The binder covers a patch of a bacterial SET domain-containing protein-lysine N-methyltransferase where helices, strands and loops meet, and where aromatic and aliphatic side chains lie among charged ones. The structures and binding outcomes here are all computational estimates, and none has been measured.

Target sequence: MLNPDVTVSKSELEGIGLIAARDIPVGAVIWKMEPDTIQLTPDKISTVRSEYHKFIHHYKDRFIFVQDDRMYINHSCDPNTWWADDETLIAKRNIKADEEVTYDYATTEITEETMHKFACNCGAANCRGSVTPGDFKDPDFQKEHEGHLPSWTVAAIAASKTGNILS

Starting minibinder, 86 residues: MDEYLEMTKFRNLARVEVAFENGLPVTAEELAEFIRRRGAEELVRRIRIALELIEKARRELEKAKTIEEADRIGRKYFAKALELNQ

Predicted complex (target, then binder):
């Protein structure tokens, strides 16, 4: 379920995006995963047509098909949303009317299965220049998102600190 | 606007396909629209491939010097056409 005060519109960042139709206070729910969201175990991903993979995102030990307009949310290295839990995106700060709603893709997409490296032009002062599925390993990234990362990203951070066997 | 409408339509059809393939509920209206759309796309694909096979067969038959060569070419492309109809 996408917040009704968030609408799809033309983006100044990339193509189309999510725009606040009115002021949204810090901590307000931006998006919450619906109970009937399609979930795919890793063994089912290969049966999904490759052109549908743009709708597929990490969720715990599996994947979800993003079936609402949340799919249009763009990336920012200085986002105005982040995670309250594995299923709930909230306003990280007050969001003004007409401001684009963004999150950091590296908070959830931690493998090449759902995200390839891309050049970032978000314009933020702290822009990383590129976004990769490995960005969660950066200590500055970890500090910035502390307490607001999904459980599978927290687990991946912990695993990377016990050894470099995944690289 | 057109980009949003087209991508949303594509996503909605993709959701129905993925749900159906994984035994998840879809409405009768969703399933009917998916079946109609997929059938039309598959028909166009089959026609396009068939036209390509016909053109390839025509080009090879133009080069055939004997009845035996023409028969071999005919059998080759008839077999390929049968594979297309699976």
């Amino acid at each position: 379920m996408l917040n009704p005060d968030v609408t799809v519109s033309k983006s100044e960042l990339e193509g189309i995006g999510l725009i606040a139709a009115r002021d949204i206070p810090v901590g307000a729910v931006i998006w919450k995963m619906e109970p009937d969201t399609i979930q795919l175990t890793p063994d089912k991903i290969s049966t999904v047509r490759s052109e549908y993979h743009k709708f597929i995102h990490h969720y715990k030990d599996r994947f979800i098909f993003v079936q609402d307009d949340r799919m249009y949310i763009n990336h920012s290295c200085d986002p105005n949303t982040w995670w309250a839990d594995d299923e709930t995106l909230i306003a990280k700060r007050n969001i003004k009317a007409d401001e684009e709603v963004t999150y950091d893709y590296a908070t959830t997409e931690i493998t090449e299965e759902t995200m390839h490296k891309f050049a970032c032009n978000c314009g933020a002062a702290n822009c990383r220049g590129s976004v990769t599925p490995g960005d969660f390993k950066d200590p500055d990234f970890q500090k910035e998102h502390e307490g607001h990362l999904p459980s599978w990203t927290v687990a991946a951070i912990a695993a990377s600190k016990t050894g470099n066997i995944l690289s | 606007m057109d980009e949003y409408l087209e991508m949303t339509k594509f996503r909605n059809l993709a959701r129905v396909e993925v749900a159906f393939e994984n035994g998840l509920p879809v409405t009768a209206e969703e399933l009917a629209e998916f079946i109609r759309r997929r059938g039309a796309e598959e028909l166009v694909r089959r026609i396009r491939i068939a036209l390509e096979l016909i053109e390839k067969a025509r080009r090879e038959l133009e080069k055939a010097k004997t009845i035996e060569e023409a028969d071999r070419i005919g059998r080759k492309y008839f077999a390929k056409a049968l594979e297309l109809n699976q």

The binder rests mainly on its first helix, which runs from the target's Val8 and Tyr72, past Phe55 and Phe65, toward Leu40. Each step mutates the parent sequence, the best design so far. Mutations are always in the binder and come in groups, so individual effects can only be inferred.

## Step 1: Positions 4, 8 and 11

What does Y4V + T8I + R11H do in the first helix?

Prediction: Computed binding goes down, and the starting design remains the parent. Val4 loses tyrosine's hydrogen bonds to the target's Asp69 and Tyr72, and Ile8 only packs against Tyr72 where threonine hydrogen-bonded. His11 finds new hydrogen bonds, but these may not repay the loss of arginine's salt bridge to Asp69.

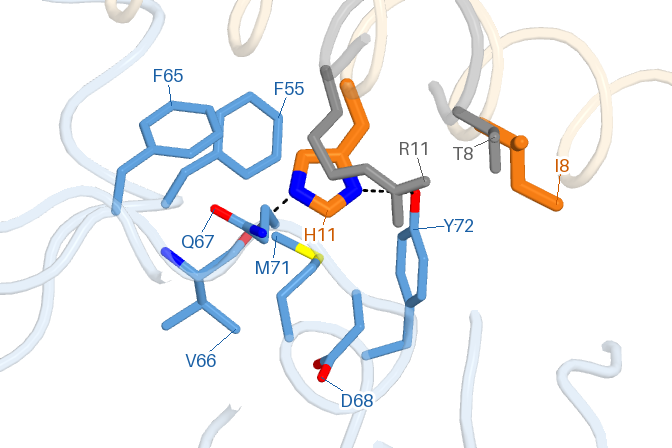
R11H and T8I near the target's Phe55, Phe65 and Tyr72, with old side chains gray, new ones orange and target residues blue. Dashes in these pictures mark polar contacts in a single prediction; the description keeps to bonds found in a majority of the models.

## Step 2: Positions 10, 18 and 78

How does F10V + V18I + F78Y compare?

Prediction: It scores far above the parent and replaces it. The longer Ile18 keeps valine's contacts with the target's Leu40 and Phe65 and adds Ile38 and Val48. In helix 4, where phenylalanine had no steady partner, Tyr78 touches Ile38 and hydrogen-bonds to the target's Asp36 backbone. The binder's Arg15 also gains a salt bridge to Asp36. These additions plausibly outweigh Val10's lost contact with the target's Glu51.

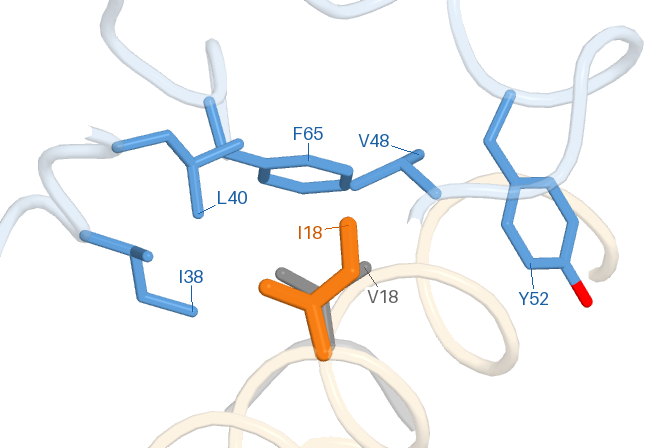
V18I among the target's Ile38, Leu40, Val48, Tyr52 and Phe65.

## Step 3: Positions 11, 19 and 24

What follows from R11Y + A19K + L24M?

Prediction: Affinity is predicted to fall sharply, and no reliable complex emerges. In the parent, Arg11 lies across the target's Phe55, Phe65 and Met71 while pairing with Asp69. Tyrosine cannot supply that charge, a likely cost, though the other mutations may contribute.

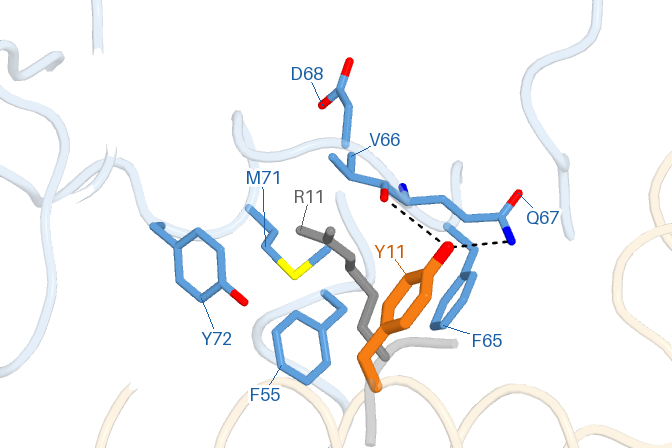
R11Y beside the target's Phe55, Phe65, Asp68 and Met71.

## Step 4: Positions 17, 19 and 24

How does E17S + A19G + L24N fare?

Prediction: The variant scores far below the parent, with its placement uncertain. The binder's Glu17 pairs with the target's Arg49 and hydrogen-bonds to Tyr52. Serine is uncharged and probably too short for this, and glycine at 19 may loosen the helix.

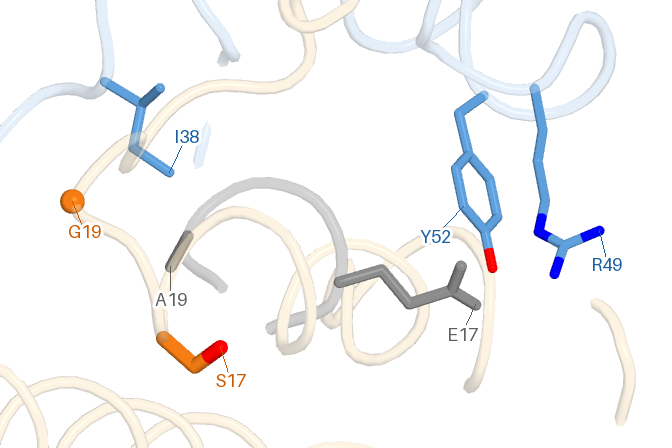
E17S and A19G overlaid on the parent's pose, near the target's Ile38, Arg49 and Tyr52.

## Step 5: Positions 10, 26 and 78

What is the effect of V10F + V26A + Y78H?

Prediction: This variant is predicted to bind more tightly and becomes the parent sequence. The restored Phe10 reaches the target's Glu51 again, alongside Tyr52 and Phe55, suggesting that a ring covers this surface better than valine. Ala26 keeps the loop's contact with the target's Lys44, while His78 trades tyrosine's hydrogen bond for packing against Asp36. The binder's Asn22 gains a hydrogen bond to the target's Gln39 backbone.

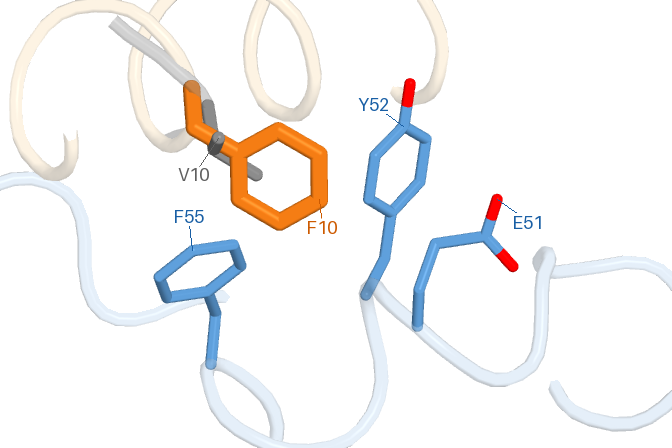
V10F against the target's Glu51, Tyr52 and Phe55.

## Step 6: Positions 4, 21 and 26

Where does Y4A + E21K + A26G land?

Prediction: Predicted affinity falls, so the parent stays. Ala4 gives up tyrosine's packing against the target's Val8, Asp69 and Tyr72, and its hydrogen bond to Asp69. Gly26 only grazes the target's Lys44, and Lys21 finds no lasting partner. Lost coverage is a plausible cause.

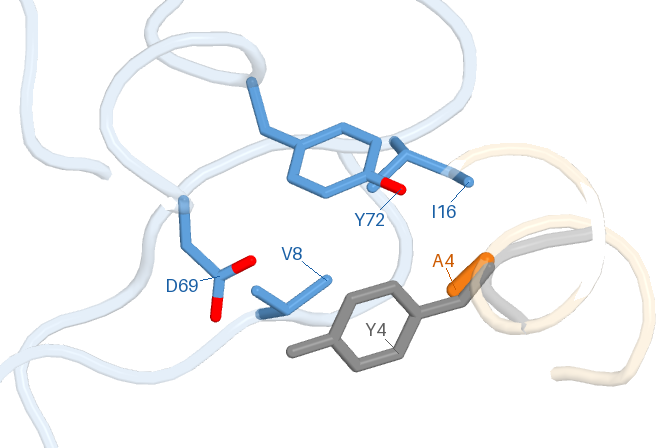
Y4A near the target's Val8, Ile16, Asp69 and Tyr72.

## Step 7: Positions 4, 17 and 19

What happens with Y4W + E17F + A19L?

Prediction: The set is expected to reduce affinity and is dropped. Trp4 preserves tyrosine's contacts, so suspicion falls elsewhere. Phe17 still touches the target's Tyr52, but loses glutamate's hydrogen bond to it and the salt bridge to Arg49. Leu19 packs against the target's Ile38 while the binder's Ile18 loses that contact.

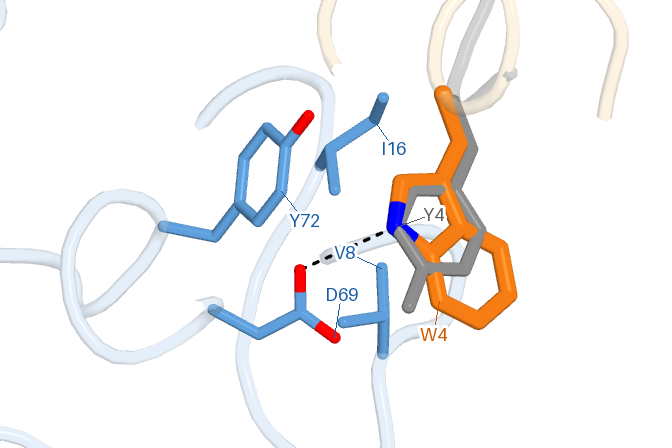
Y4W near the target's Val8, Ile16, Asp69 and Tyr72.

## Step 8: Positions 4, 10 and 19

How does Y4L + F10W + A19F score?

Prediction: It scores far below the parent. Leu4 cannot hydrogen-bond to the target's Asp69, and the binder's Thr8 loses its bond to Tyr72. Phe19 takes over the target's Ile38 from Ile18. Trp10 adds the target's Lys54 to phenylalanine's contacts, but any benefit is apparently outweighed.

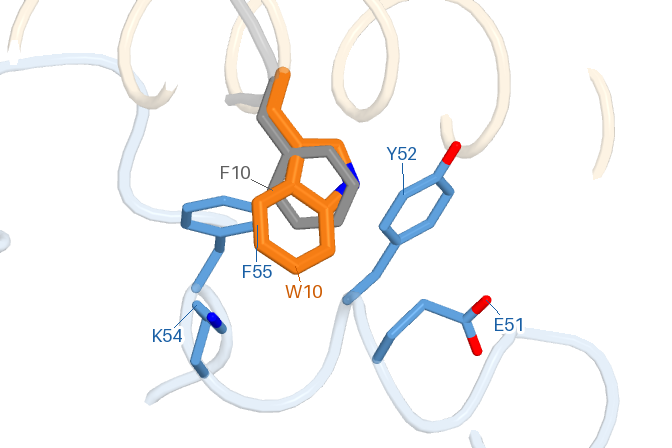
F10W against the target's Glu51, Tyr52, Lys54 and Phe55.

## Step 9: Positions 11, 24 and 30

What comes of R11I + L24Q + E30A?

Prediction: Computed binding drops steeply, leaving no trustworthy model of the complex. Ala30 removes a negative charge near the target's Asp43, which ought to help. Ile11, however, can form neither arginine's salt bridge to the target's Asp69 nor its hydrogen bond to the Asp68 backbone, probably the greater loss.

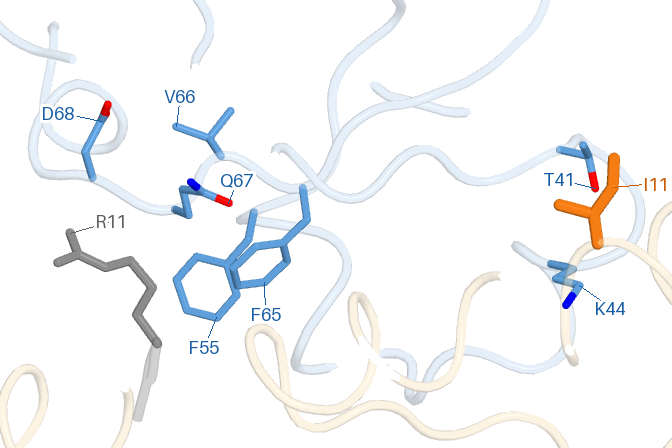
R11I overlaid on the parent's pose, with the target's Phe55, Phe65, Gln67 and Asp68.

## Step 10: Positions 10, 14 and 26

What does F10M + A14R + A26I change?

Prediction: The design is predicted to bind much more weakly and has no dependable pose. The parent's small Ala14 sits against the target's Tyr52, Phe55 and Phe65, where a long, charged arginine probably cannot fit. Met10 also removes a ring from that surface, and Ile26 adds bulk to the loop.

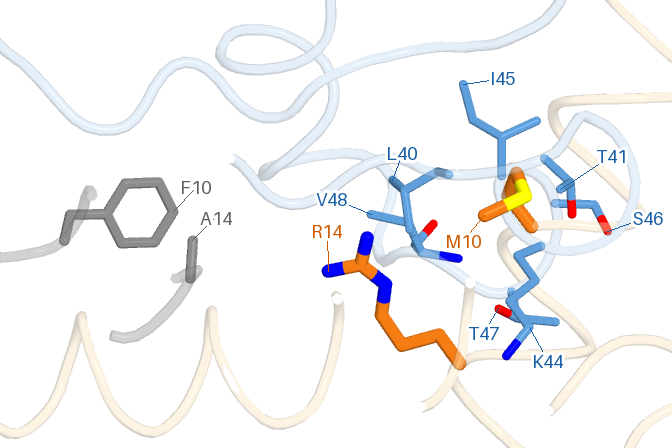
A14R and F10M overlaid on the parent's pose, with target residues including Leu40, Lys44 and Val48.

## Step 11: Positions 11, 15 and 18

How does R11H + R15A + I18E perform?

Prediction: Predicted affinity plunges, and the binder cannot be placed with confidence. Replacing both arginines removes the partners of the target's Asp69 and Asp36. Glu18 also puts a charge where isoleucine met the target's nonpolar Leu40, Val48 and Phe65. Any of these could be costly.

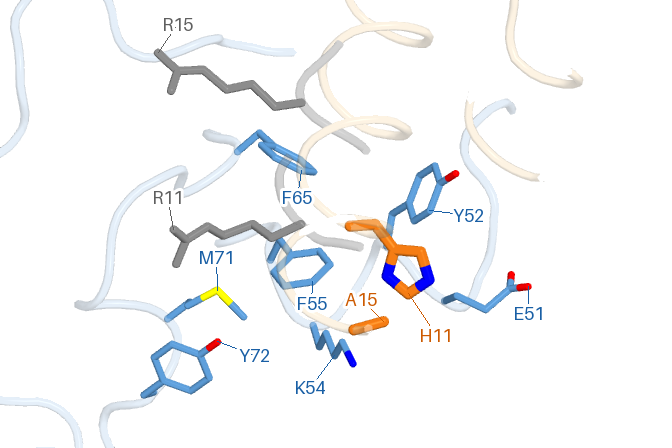
R11H and R15A with the target's Tyr52, Phe55, Phe65 and Met71.

## Step 12: Positions 3, 7 and 18

What results from E3V + M7W + I18V?

Prediction: Computed binding is essentially unchanged, and the parent is kept. Trp7 retains methionine's contacts with the target's Phe55 and Tyr72 and exchanges Met71 for Lys54. Val18 loses Tyr52 but holds the rest of the hydrophobic patch, while Val3 has no stable partner. Either these changes are mild or they offset each other, so isoleucine alone may not explain step 2.

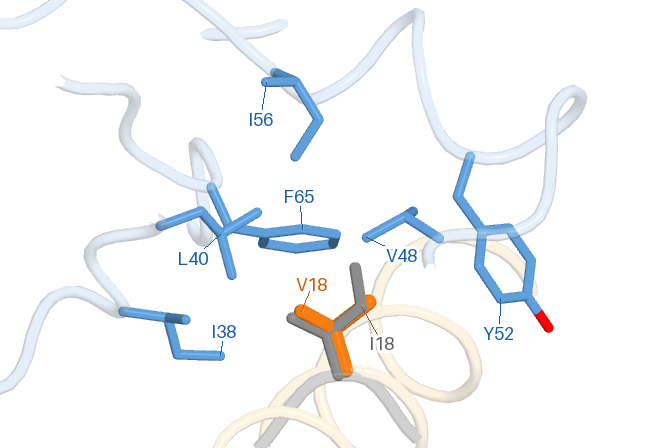
I18V among the target's Ile38, Leu40, Val48, Tyr52 and Phe65.

## Step 13: Positions 4, 15 and 22

What does Y4R + R15A + N22D bring?

Prediction: It is expected to reduce affinity greatly. Arg4 forms a salt bridge with the target's Asp69, but Ala15 loses the one to Asp36, along with the Gln67 contact. Asp22 lacks asparagine's side-chain hydrogen-bond donor and lets go of the target's Gln39 and Leu40. The new ion pair seems insufficient compensation.

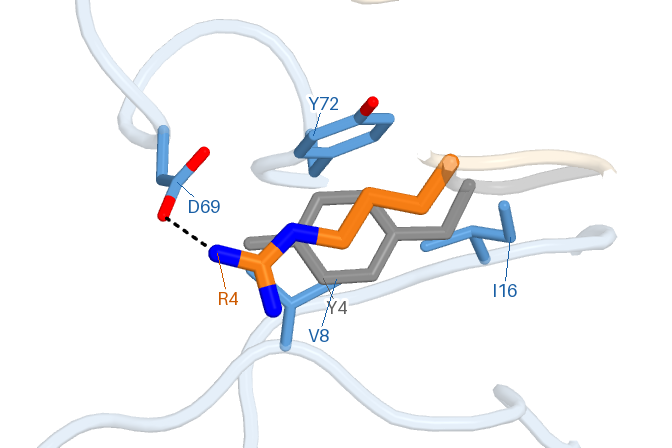
Y4R near the target's Val8, Ile16, Asp69 and Tyr72.

## Step 14: Positions 10, 11 and 23

How does F10L + R11E + G23Q rank?

Prediction: This variant scores well below the parent. Glu11 keeps much of arginine's packing but loses its bonds to the target's Asp68 and Asp69, and a negative charge probably suits that acidic loop poorly. Leu10 no longer reaches the target's Glu51, and Gln23 makes no consistent contact.

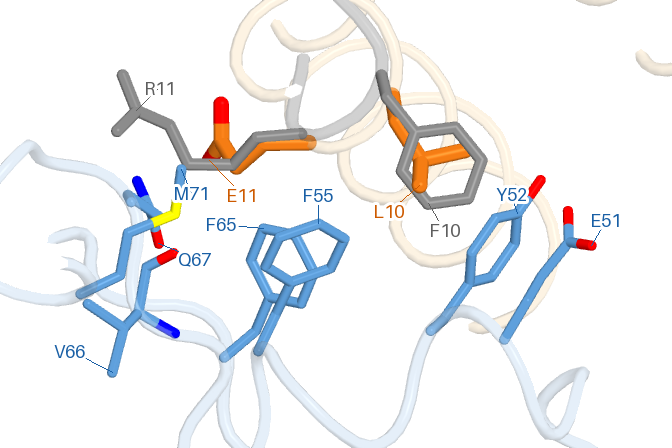
R11E and F10L beside the target's Glu51, Tyr52, Phe55 and Phe65.

## Step 15: Positions 11, 17 and 19

What is the outcome of R11K + E17L + A19L?

Prediction: Computed binding goes down a long way. Lys11 keeps the salt bridge to the target's Asp69, but its hydrogen bond shifts from the Asp68 backbone to that of Gln67. Leu17 loses the polar links to the target's Arg49 and Tyr52, and Leu19 again takes Ile38 from Ile18. The binder's Arg15 also parts from Asp36, so lysine cannot be blamed alone.

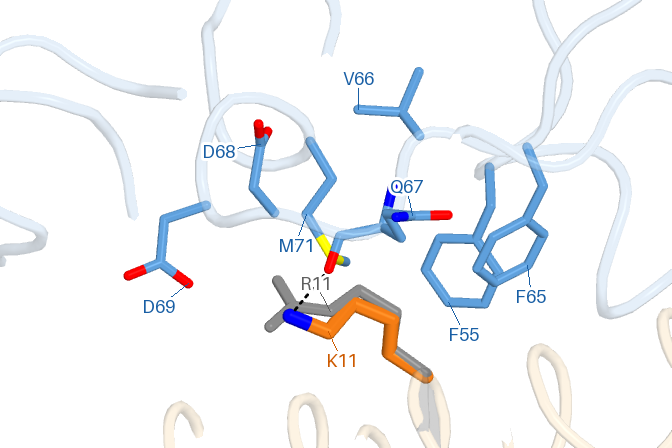
R11K beside the target's Phe55, Gln67, Asp68 and Asp69.

## Step 16: Positions 18, 26 and 30

What happens under I18A + A26L + E30R?

Prediction: Much weaker binding is predicted. Ala18 no longer reaches the target's Leu40, Val48 or Tyr52, probably leaving that patch underfilled, and Leu26 loses Lys44. In helix 2, Arg30 gains a salt bridge to the target's Asp43 but sits near the like-charged Lys44.

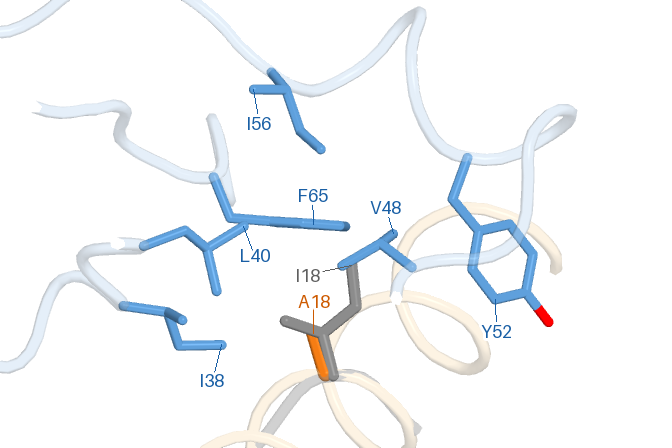
I18A among the target's Ile38, Leu40, Val48, Tyr52 and Phe65.

## Step 17: Positions 13, 22 and 78

Where does L13Y + N22W + H78M rank?

Prediction: Predicted affinity falls substantially. Trp22 rests on the target's Lys44 but loses asparagine's hydrogen bonds and Leu40 contact. The binder's Ile18 loses Leu40 too, suggesting that the bulky ring disturbs the fit. Met78 gives up the target's Asp36, while Tyr13, like leucine, only brushes Tyr52.

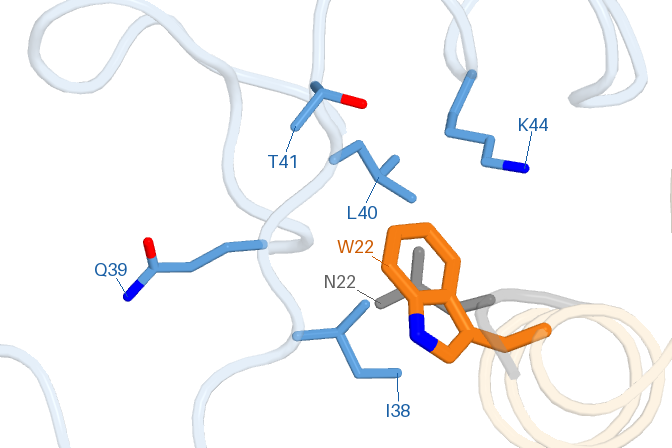
N22W near the target's Gln39, Leu40 and Lys44.

## What this target wants

The best design comes from step 5. It differs from the start by V18I + V26A + F78H and is predicted to bind much more tightly, with a confidently modelled interface.

Final sequence: MDEYLEMTKFRNLARVEIAFENGLPATAEELAEFIRRRGAEELVRRIRIALELIEKARRELEKAKTIEEADRIGRKYHAKALELNQ

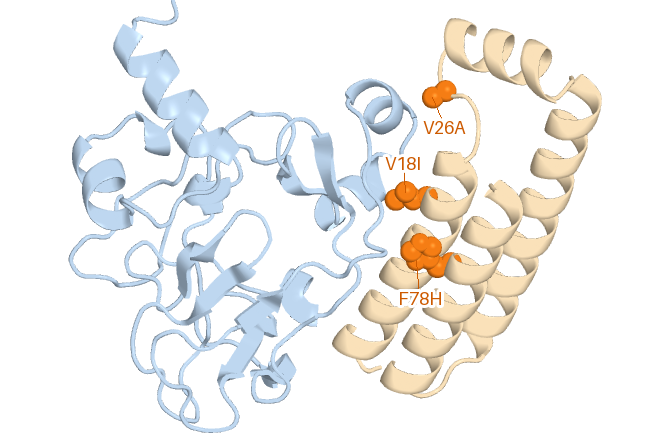
The final complex, with the target pale blue, the binder pale orange and side chains that differ from the start as orange spheres.

The predictions favor a first helix that combines hydrophobic packing with polar anchors. Against the target's Tyr52, Phe55 and Phe65, the binder does best with phenylalanine at 10 and a small alanine at 14. Position 18 suits isoleucine or valine for the patch around the target's Leu40, and position 7 appears to accept methionine or tryptophan.

The favored anchors are the binder's Tyr4 and Arg11 for the target's Asp69, Thr8 for Tyr72, Arg15 for Asp36, Glu17 for Arg49 and Tyr52, and Asn22 for the Gln39 backbone. Beyond that helix, the predictions favor a small alanine at 26, beside the target's Lys44, and a polar ring at 78, beside Asp36 and Ile38.

They argue against replacing Arg11 or Glu17, crowding position 14 or 19, shrinking position 18 to alanine or charging it, and swapping out Asn22. Each of these cautions is inferred from mutations tested in combination.